Interviewer: How does a small helical protein grip a surface of loops and strands that is rich in arginine and asparagine, with only scattered nonpolar side chains? That is the problem posed by this RNase A-like domain-containing protein from Bacillus.

The target sequence: VPGGGLGAHEARGGHLLERHVGKTDEELLQRLESDTRITGASTFTDRATAENIANNVLNNPRNQELIQNWLNNSRNNRPLALPYSGNEIIGRGIQRGSTTIEEMTNAKIILKKDANGKFILTGYPN

The starting binder, 79 residues long: DIAELFRDLADVEEEIRTNRMGPEFTRRYQRILRRARDLERRASGSGMSRRERREFEREFDSIYEDLDALGLEVVERMY

Computed backbone of the complex, before any changes:
């Protein structure tokens, strides 16, 4: 994964590994209950899957162009959301208000920028 | 740049929609969008005084500040 791997991004303040890798159904439901702000809870199947999706998203030339434009826009201080669409199950999760944990093939990778550049803030199947 | 602002508005709208943020977020977005459209109309009009240009620039920056705040709230409610 560009930027020194998912662990390096986590060390900068990211939560992808902590929140969205290898979680059980009970952990997903507990997170949704305890954090009343979030609109859902989901997990990549395992770390290898999370790494593959992060690699795909960050090495995509169109996303690299979006990232560069975002880095160059000093007025835009929001995190950047980069979607992934696929045909294979890469994780599972639940939306707030639903009773069903669902298998998922899509994902988002969310980047944050600071004085030292950019890093992966989070990412999850959806 | 007005064109860049509207691209940034579209990005936030997409995140509100795909994260199903609900009607309060949609209303806040629509108010910001209305202000941006008003600003676009002023930019396409003829001649602005120095005072009018300063007011335009202040509103432009204020719109970006409000859009950033809305976008950060969306991120806090993500999965």
């Amino acid at each position: 994964v560009p930027g020194g791997g998912l662990g390096a991004h986590e060390a900068r303040g990211g939560h992808l590994l902590e929140r969205h890798v290898g979680k059980t159904d009970e952990e997903l439901l507990q997170r949704l209950e305890s954090d009343t702000r979030i609109t859902g809870a989901s997990t990549f199947t395992d770390r290898a899957t999370a790494e593959n999706i992060a690699n795909n998203v960050l090495n995509n030339p169109r996303n690299q162009e979006l990232i560069q434009n975002w880095l160059n826009n000093s007025r835009n201080n929001r995190p950047l959301a980069l979607p992934y669409s696929g045909n294979e199950i890469i994780g599972r999760g639940i939306q707030r208000g639903s009773t069903t944990i669902e298998e998922m093939t899509n994902a988002k990778i969310i980047l944050k920028k600071d004085a030292n550049g950019k890093f992966i803030l989070t990412g999850y199947p959806n | 740049d007005i064109a860049e602002l509207f691209r940034d508005l579209a990005d936030v709208e997409e995140e509100i929609r795909t994260n199903r943020m609900g009607p309060e977020f949609t209303r806040r977005y629509q108010r910001i969008l209305r202000r941006a459209r008003d600003l676009e109309r002023r930019a396409s009009g003829s001649g602005m005084s120095r005072r009018e240009r300063r007011e335009f620039e202040r509103e432009f920056d204020s719109i970006y500040e409000d859009l950033d705040a809305l976008g950060l709230e969306v991120v806090e409610r993500m999965y």

Designer: Every structure and outcome here is computed, and none is measured. Each variant is compared with the template, meaning the best design so far.

Interviewer: How does a variant with Arg20Ile and Asp68Gln fare against the starting template?

Designer: Far worse, by prediction. In a binder loop, Ile20 cannot keep arginine's hydrogen bond to target Gln95. In the binder's third helix, Gln68 bonds to the backbone of target Arg75 instead of Asn77. Either replacement could be responsible.

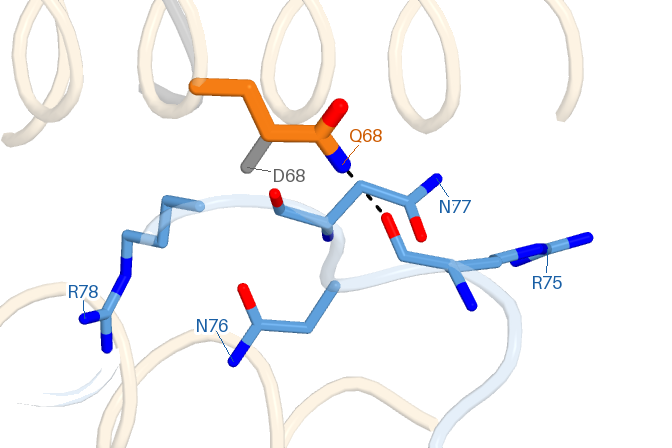
Asp68Gln beside target Arg75 to Arg78, with the old side chain gray, the new one orange and target residues blue. Each close-up shows one of several predicted models, with close polar atoms joined by dashes; the description keeps to bonds found in a majority of the models.

Interviewer: Do Glu4Gln, Val12Trp and Tyr79Thr make the binder stickier?

Designer: No, it is predicted to be much less sticky. In the first helix, Gln4 loses the hydrogen bond to target Asn73. Trp12 still touches target Arg78, but binder Asp8 loses its salt bridge there. At the binder's tip, Thr79 gives up tyrosine's contact with target Thr39 to Ser42. The losses are too scattered to assign blame.

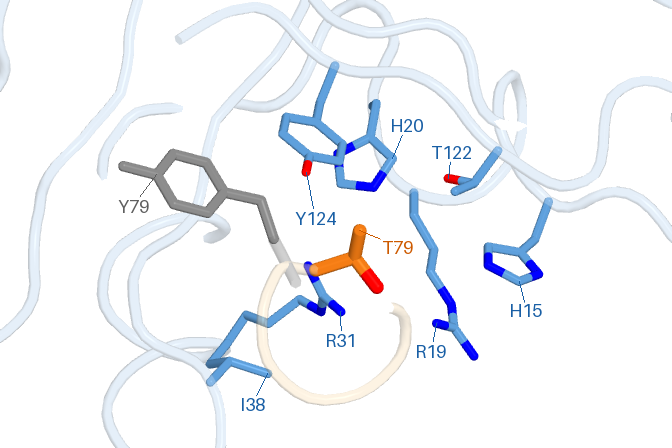
Tyr79Thr with target residues including His20, Arg31 and Tyr124.

Interviewer: Would Glu4Ala with Tyr79Pro be preferred over the template?

Designer: No, neither is predicted to bind better, so the template stays. Ala4 only grazes target Asn73. Binder Pro79 covers less than tyrosine but still rests against target Gly40 and Tyr124. Apparently neither the glutamate's hydrogen bond nor the aromatic ring is essential.

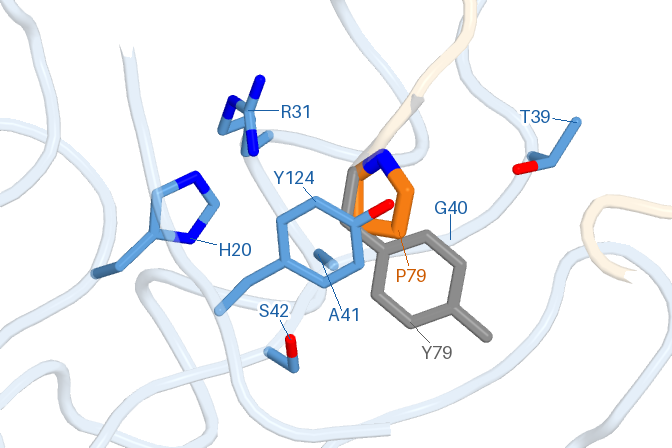
Tyr79Pro near target His20, Gly40 and Tyr124.

Interviewer: Is Arg77Lys with Tyr79Phe neutral for binding?

Designer: No, it is predicted to be highly detrimental. Lys77, ending the third helix, keeps its backbone pairing with target Thr39 but loses a further hydrogen bond to it. Phe79 leaves Thr39, and its backbone bond moves from target His20 to Arg31. These modest shifts do not readily explain so large a drop.

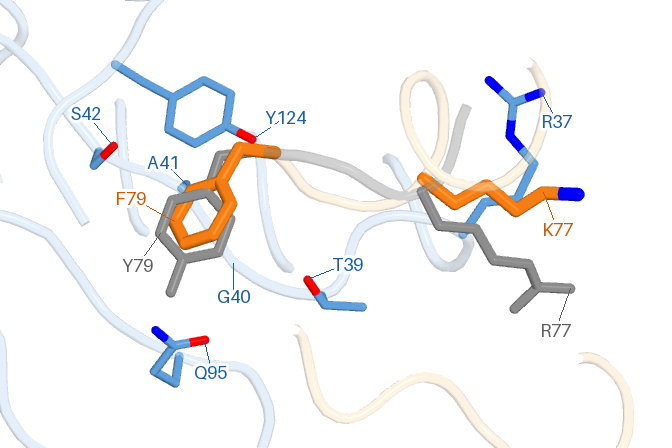
Arg77Lys and Tyr79Phe near target Arg37, Thr39 and Tyr124.

Interviewer: With Glu4Arg and Asp8Gln, is binding increased, decreased or unchanged?

Designer: Sharply decreased, in the prediction. Arg4 hardly reaches target Asn73, and Gln8 cannot form aspartate's salt bridge to target Arg78. Further along the first helix, Glu15 and Thr18 let go of target Lys108. Removing acids and adding a base probably suits this positive surface poorly.

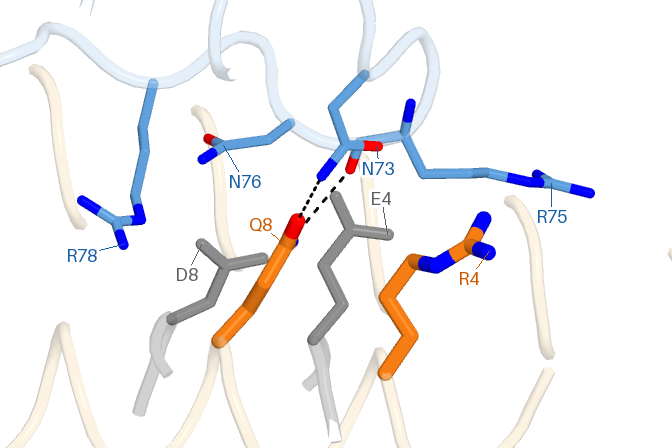
Glu4Arg and Asp8Gln near target Asn73, Asn76 and Arg78.

Interviewer: What would you expect from Arg20Asn and Asp68Leu?

Designer: Expect much weaker binding. The template bonds to target Gln95 and the Asn77 backbone through these positions, and leucine's side chain cannot hydrogen-bond at all. But the variant has no reliably modelled arrangement on the target, so there are no new contacts to interpret.

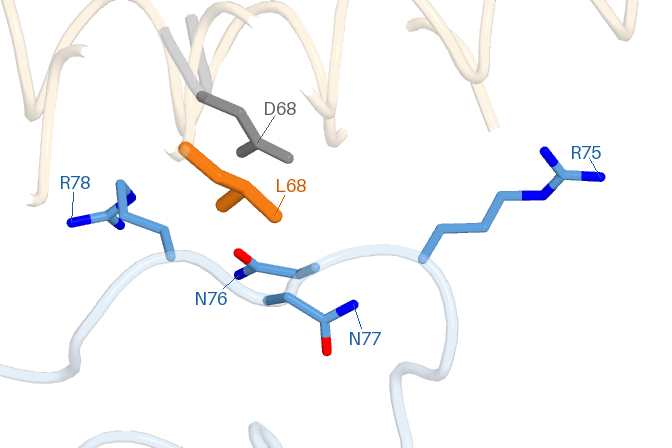
Asp68Leu beside target Arg75 to Arg78.

Interviewer: How does Asp68Asn with Met78Ser fare?

Designer: Better, by prediction, and it becomes the template. Aspartate bonds to the backbone of target Asn77, whereas Asn68 also reaches the backbones of Arg75 and Arg78. An amide both donates and accepts hydrogen bonds, which plausibly suits this loop. In the binder's tail, Ser78 trades methionine's contact with target Ile110 and Tyr124 for a hydrogen bond to Tyr124 and backbone pairing with Thr39. The gain belongs to the pair.

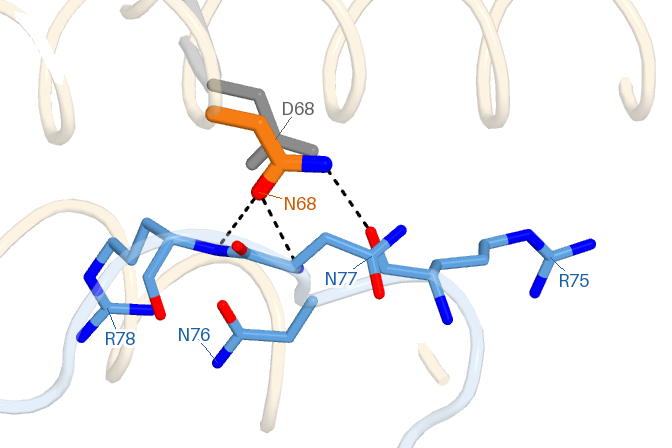
Asp68Asn beside target Arg75, Asn77 and Arg78.

Interviewer: Do Asp61Glu, Leu72Phe and Ser78Glu make it stickier?

Designer: No, far less sticky in the model. In the third helix, Glu61 keeps the salt bridge to target Arg75, and Phe72 spreads from target Pro79 onto Asn77 and Arg78. Glu78 still bonds to target Tyr124 but loses the Thr39 pairing, while binder Tyr64 loses its bond to target Asn73. The larger side chains may disturb the fit.

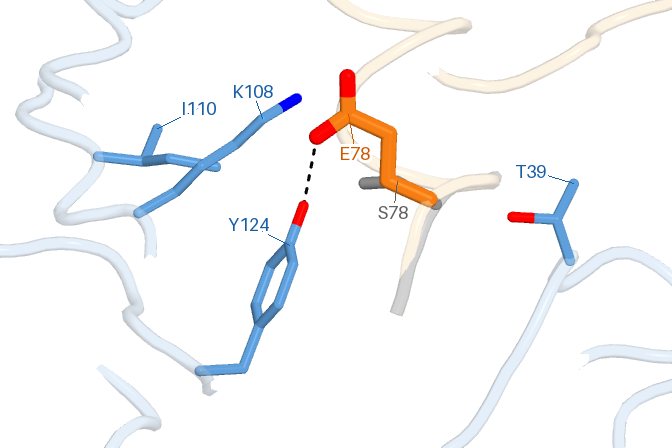
Ser78Glu near target Thr39, Lys108, Ile110 and Tyr124.

Interviewer: Would a variant with Glu4Ala, Phe60Leu and Tyr79Pro be preferred?

Designer: Yes, it is predicted to bind better, and it is the new template. Ala4 again gives up the bond to target Asn73, and binder Pro79 keeps to target Gly40 and Tyr124. Leu60, in the third helix, lies against target Arg75 as phenylalanine does. Since the other two replacements are neutral together earlier, leucine is a tempting explanation, but the template has changed too. The contacts show no clear cause.

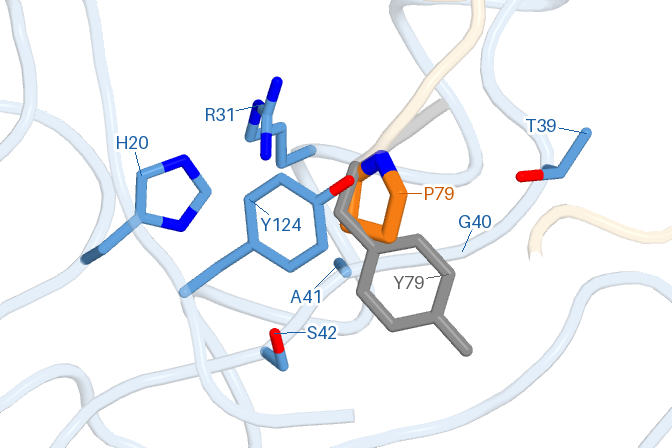
Tyr79Pro with target Thr39 to Ser42 and Tyr124.

Interviewer: Is Tyr64His with Pro79Ile neutral?

Designer: No, the prediction is strongly detrimental. Binder Tyr64 bonds to target Asn73 and lies along Arg75 and Asn76, while the shorter histidine keeps only Arg75. Ile79 adds contact with target Ala41, and the tail gains backbone bonds. That suggests the loss lies at position 64, though it is not isolated.

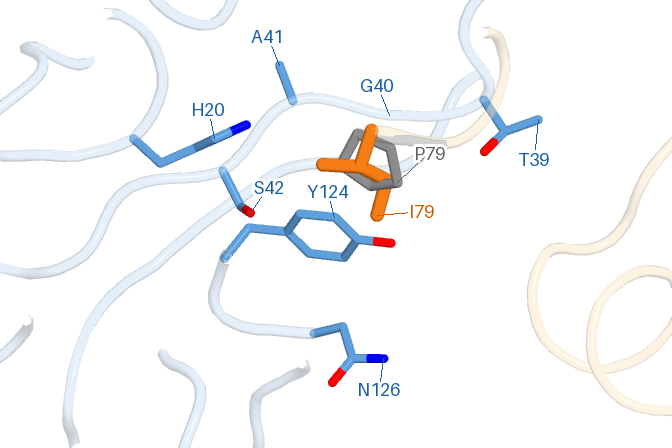
Pro79Ile near target Gly40, Ala41 and Tyr124.

Interviewer: How would you classify binding with Val12Ala, Glu57Ala and Tyr64Met?

Designer: Greatly decreased, as computed. Ala12 loses valine's contact with target Arg78, and Ala57 removes a third-helix salt bridge to target Arg75. Met64 still lies along target Arg75 and Asn76 but has no hydroxyl for Asn73. All three loosen the hold on the same loop, so each may contribute.

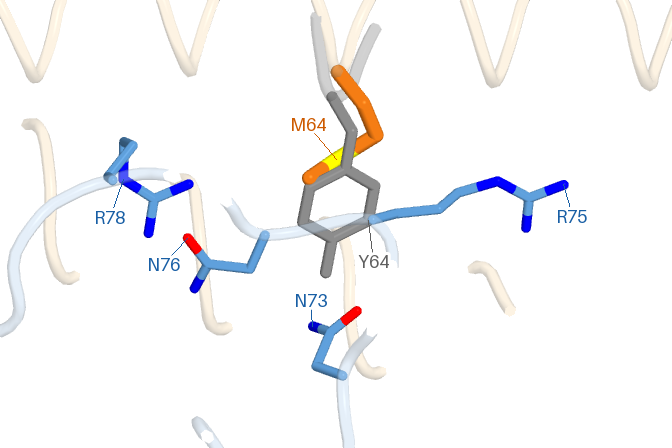
Tyr64Met near target Asn73, Arg75 and Asn76.

Interviewer: What would you expect from Glu15Lys, Tyr64Glu and Leu72Glu?

Designer: Probably far weaker binding. Lys15 forfeits the salt bridge to target Lys108 and brings positive charge near target Arg78. Glu64 gains a salt bridge to Arg78 but loses target Asn73 and Asn76. Glu72 scarcely meets target Pro79, a nonpolar ring that should suit leucine better.

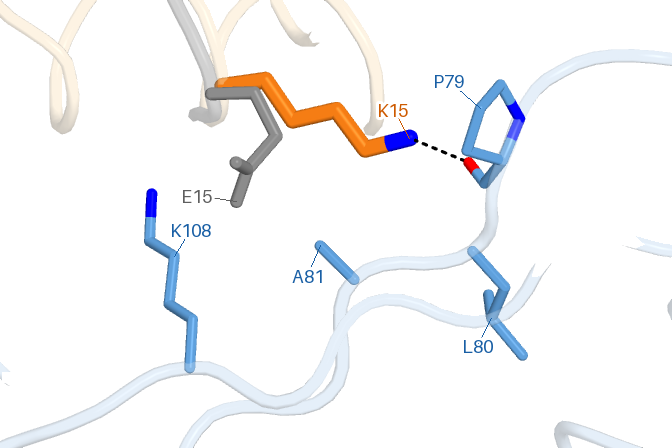
Glu15Lys near target Pro79, Ala81 and Lys108.

Interviewer: How does Glu15Tyr with Tyr64Ser fare?

Designer: Much worse, in the prediction. Tyr15 adds contact with target Ile110 and a hydrogen bond to Tyr124, but sacrifices the Lys108 salt bridge. Little Ser64 touches only target Arg75. Every variant replacing binder Tyr64 loses its Asn73 bond and does badly, which suggests it matters, although other replacements always accompany it.

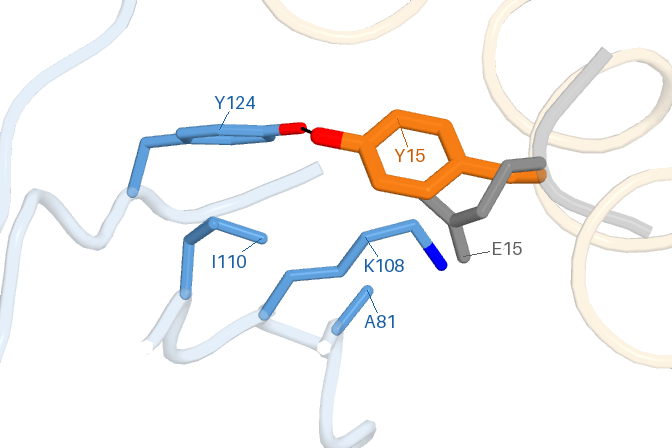
Glu15Tyr near target Ala81, Lys108, Ile110 and Tyr124.

Interviewer: Do Thr18Glu and Asn19Leu make the binder stickier?

Designer: No, about equally sticky by prediction, and the template stands. At the end of the first helix, Glu18 turns a hydrogen bond with target Lys108 into a salt bridge, while Leu19 loses asparagine's bond to target Tyr124. The effects may cancel, or both may be small.

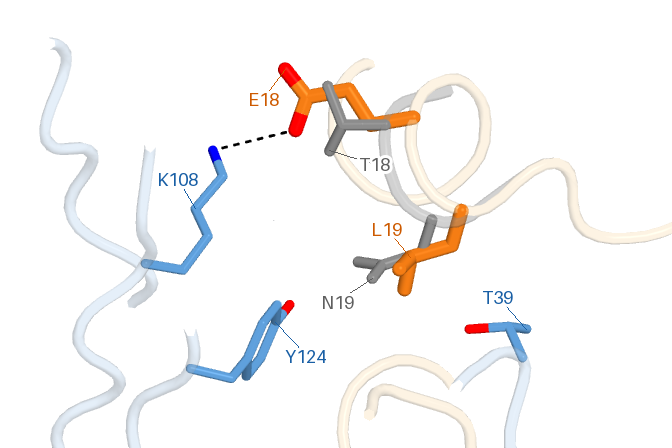
Thr18Glu and Asn19Leu near target Thr39, Lys108 and Tyr124.

Interviewer: Would Leu60Met with Arg77Met be preferred?

Designer: No, the two are predicted to bind about equally, so neither replacement is kept. Met60 takes over leucine's contact with target Arg75. Met77 still lies against target Arg37 and keeps the backbone bonds to Thr39. Those bonds need no charged side chain, which may explain the tolerance.

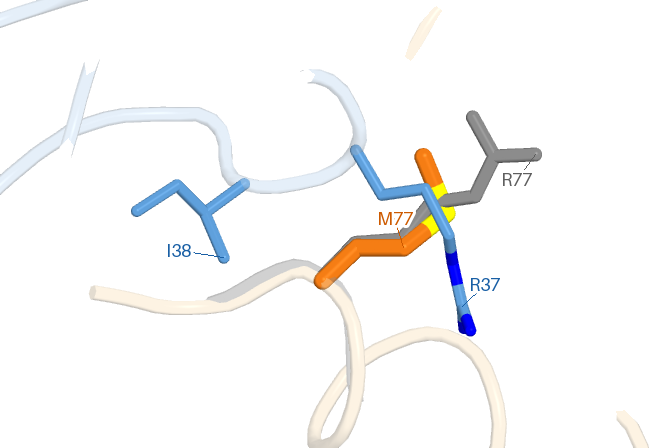
Arg77Met beside target Arg37 and Ile38.

Interviewer: Are Leu60Glu, Gly71Tyr and Arg77Asp neutral together?

Designer: No, they are computed to be very detrimental. Glu60 gains a salt bridge to target Arg75, and Tyr71 presses against target Arg78 and Pro79, which glycine only brushes. Yet binder Val12 loses target Arg78, binder Asp8 loses its bond to target Asn76, and Asp77 loses part of the bonding to target Thr39. The added ring may crowd the loop, but that is an inference.

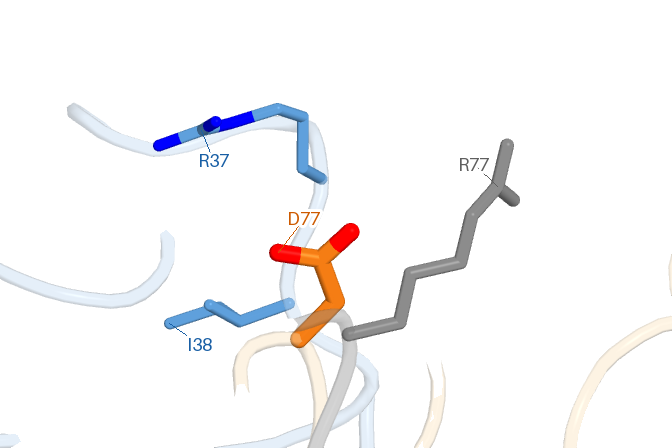
Arg77Asp beside target Arg37 and Ile38.

Interviewer: With Asp61Glu and Asn68Tyr, is binding increased, decreased or unchanged?

Designer: Decreased, in the model. Glu61 loses the salt bridge to target Arg75 this time. Tyr68 leans on target Asn77 and Arg78 but makes none of asparagine's bonds to the loop's backbone. Surface contact seems a poor substitute for these polar links.

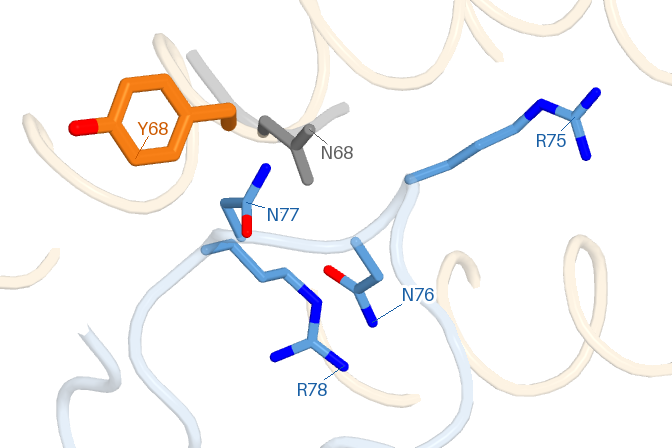
Asn68Tyr beside target Arg75 to Arg78.

Interviewer: What would you expect from Val12Trp and Arg77Met?

Designer: Likely weaker binding. Met77 keeps its bonds to target Thr39 but leaves Arg37. Trp12 touches target Arg78 as valine does, yet binder Asp8 and Asp11 lose their salt bridges to it, while Glu15 gains one. Since Met77 is tolerated alongside Met60, I suspect the bulky tryptophan, which also accompanies the loss of Asp8's bridge earlier.

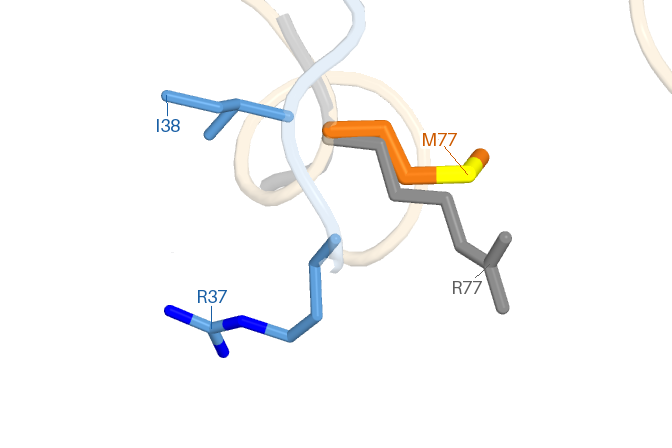
Arg77Met with target Arg37 and Ile38.

Interviewer: Which design comes out best overall?

Designer: The template carrying Glu4Ala, Phe60Leu, Asp68Asn, Met78Ser and Tyr79Pro. It is predicted to bind far better than the start, with a confidently modelled interface.

Its sequence: DIAALFRDLADVEEEIRTNRMGPEFTRRYQRILRRARDLERRASGSGMSRRERREFERELDSIYEDLNALGLEVVERSP

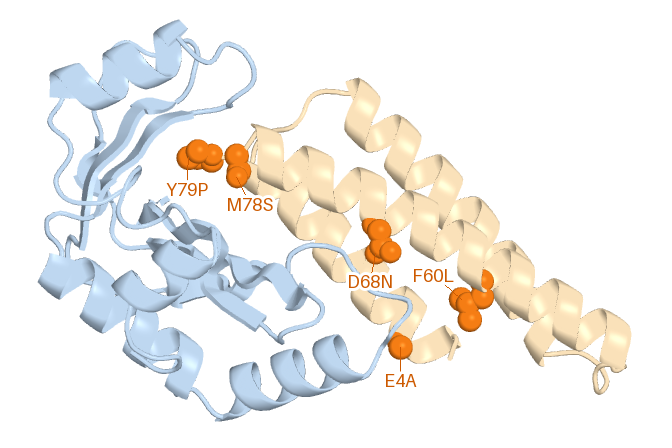
The final complex, with the target pale blue, the binder pale orange and side chains that differ from the start as orange spheres.

Interviewer: What does this target want from a binder?

Designer: The predictions favor a close polar fit around the target loop from Asn73 to Pro79, though grouped replacements leave individual contributions uncertain. Binder Asp8 and Asp11 pair with target Arg78, binder Glu57 and Asp61 with target Arg75, and binder Glu15 with target Lys108. A short amide at binder position 68 meets the loop's backbone, and tyrosine at 64 reaches target Asn73.

Around these, the favored binder side chains are nonpolar and modest in size: valine at 12, leucine or methionine at 60, and Leu72 and Val75 over target Pro79. Binder Arg20 bonds to target Gln95, position 77 offers its backbone to target Thr39, and a compact serine-proline tail rests against target Tyr124.

The predictions argue against stripping acids from positions 8 and 15, replacing Tyr64 or Asn68, and crowding the target loop with new aromatic rings. An extra salt bridge or a broader contact does not reliably make up for disturbing that fit.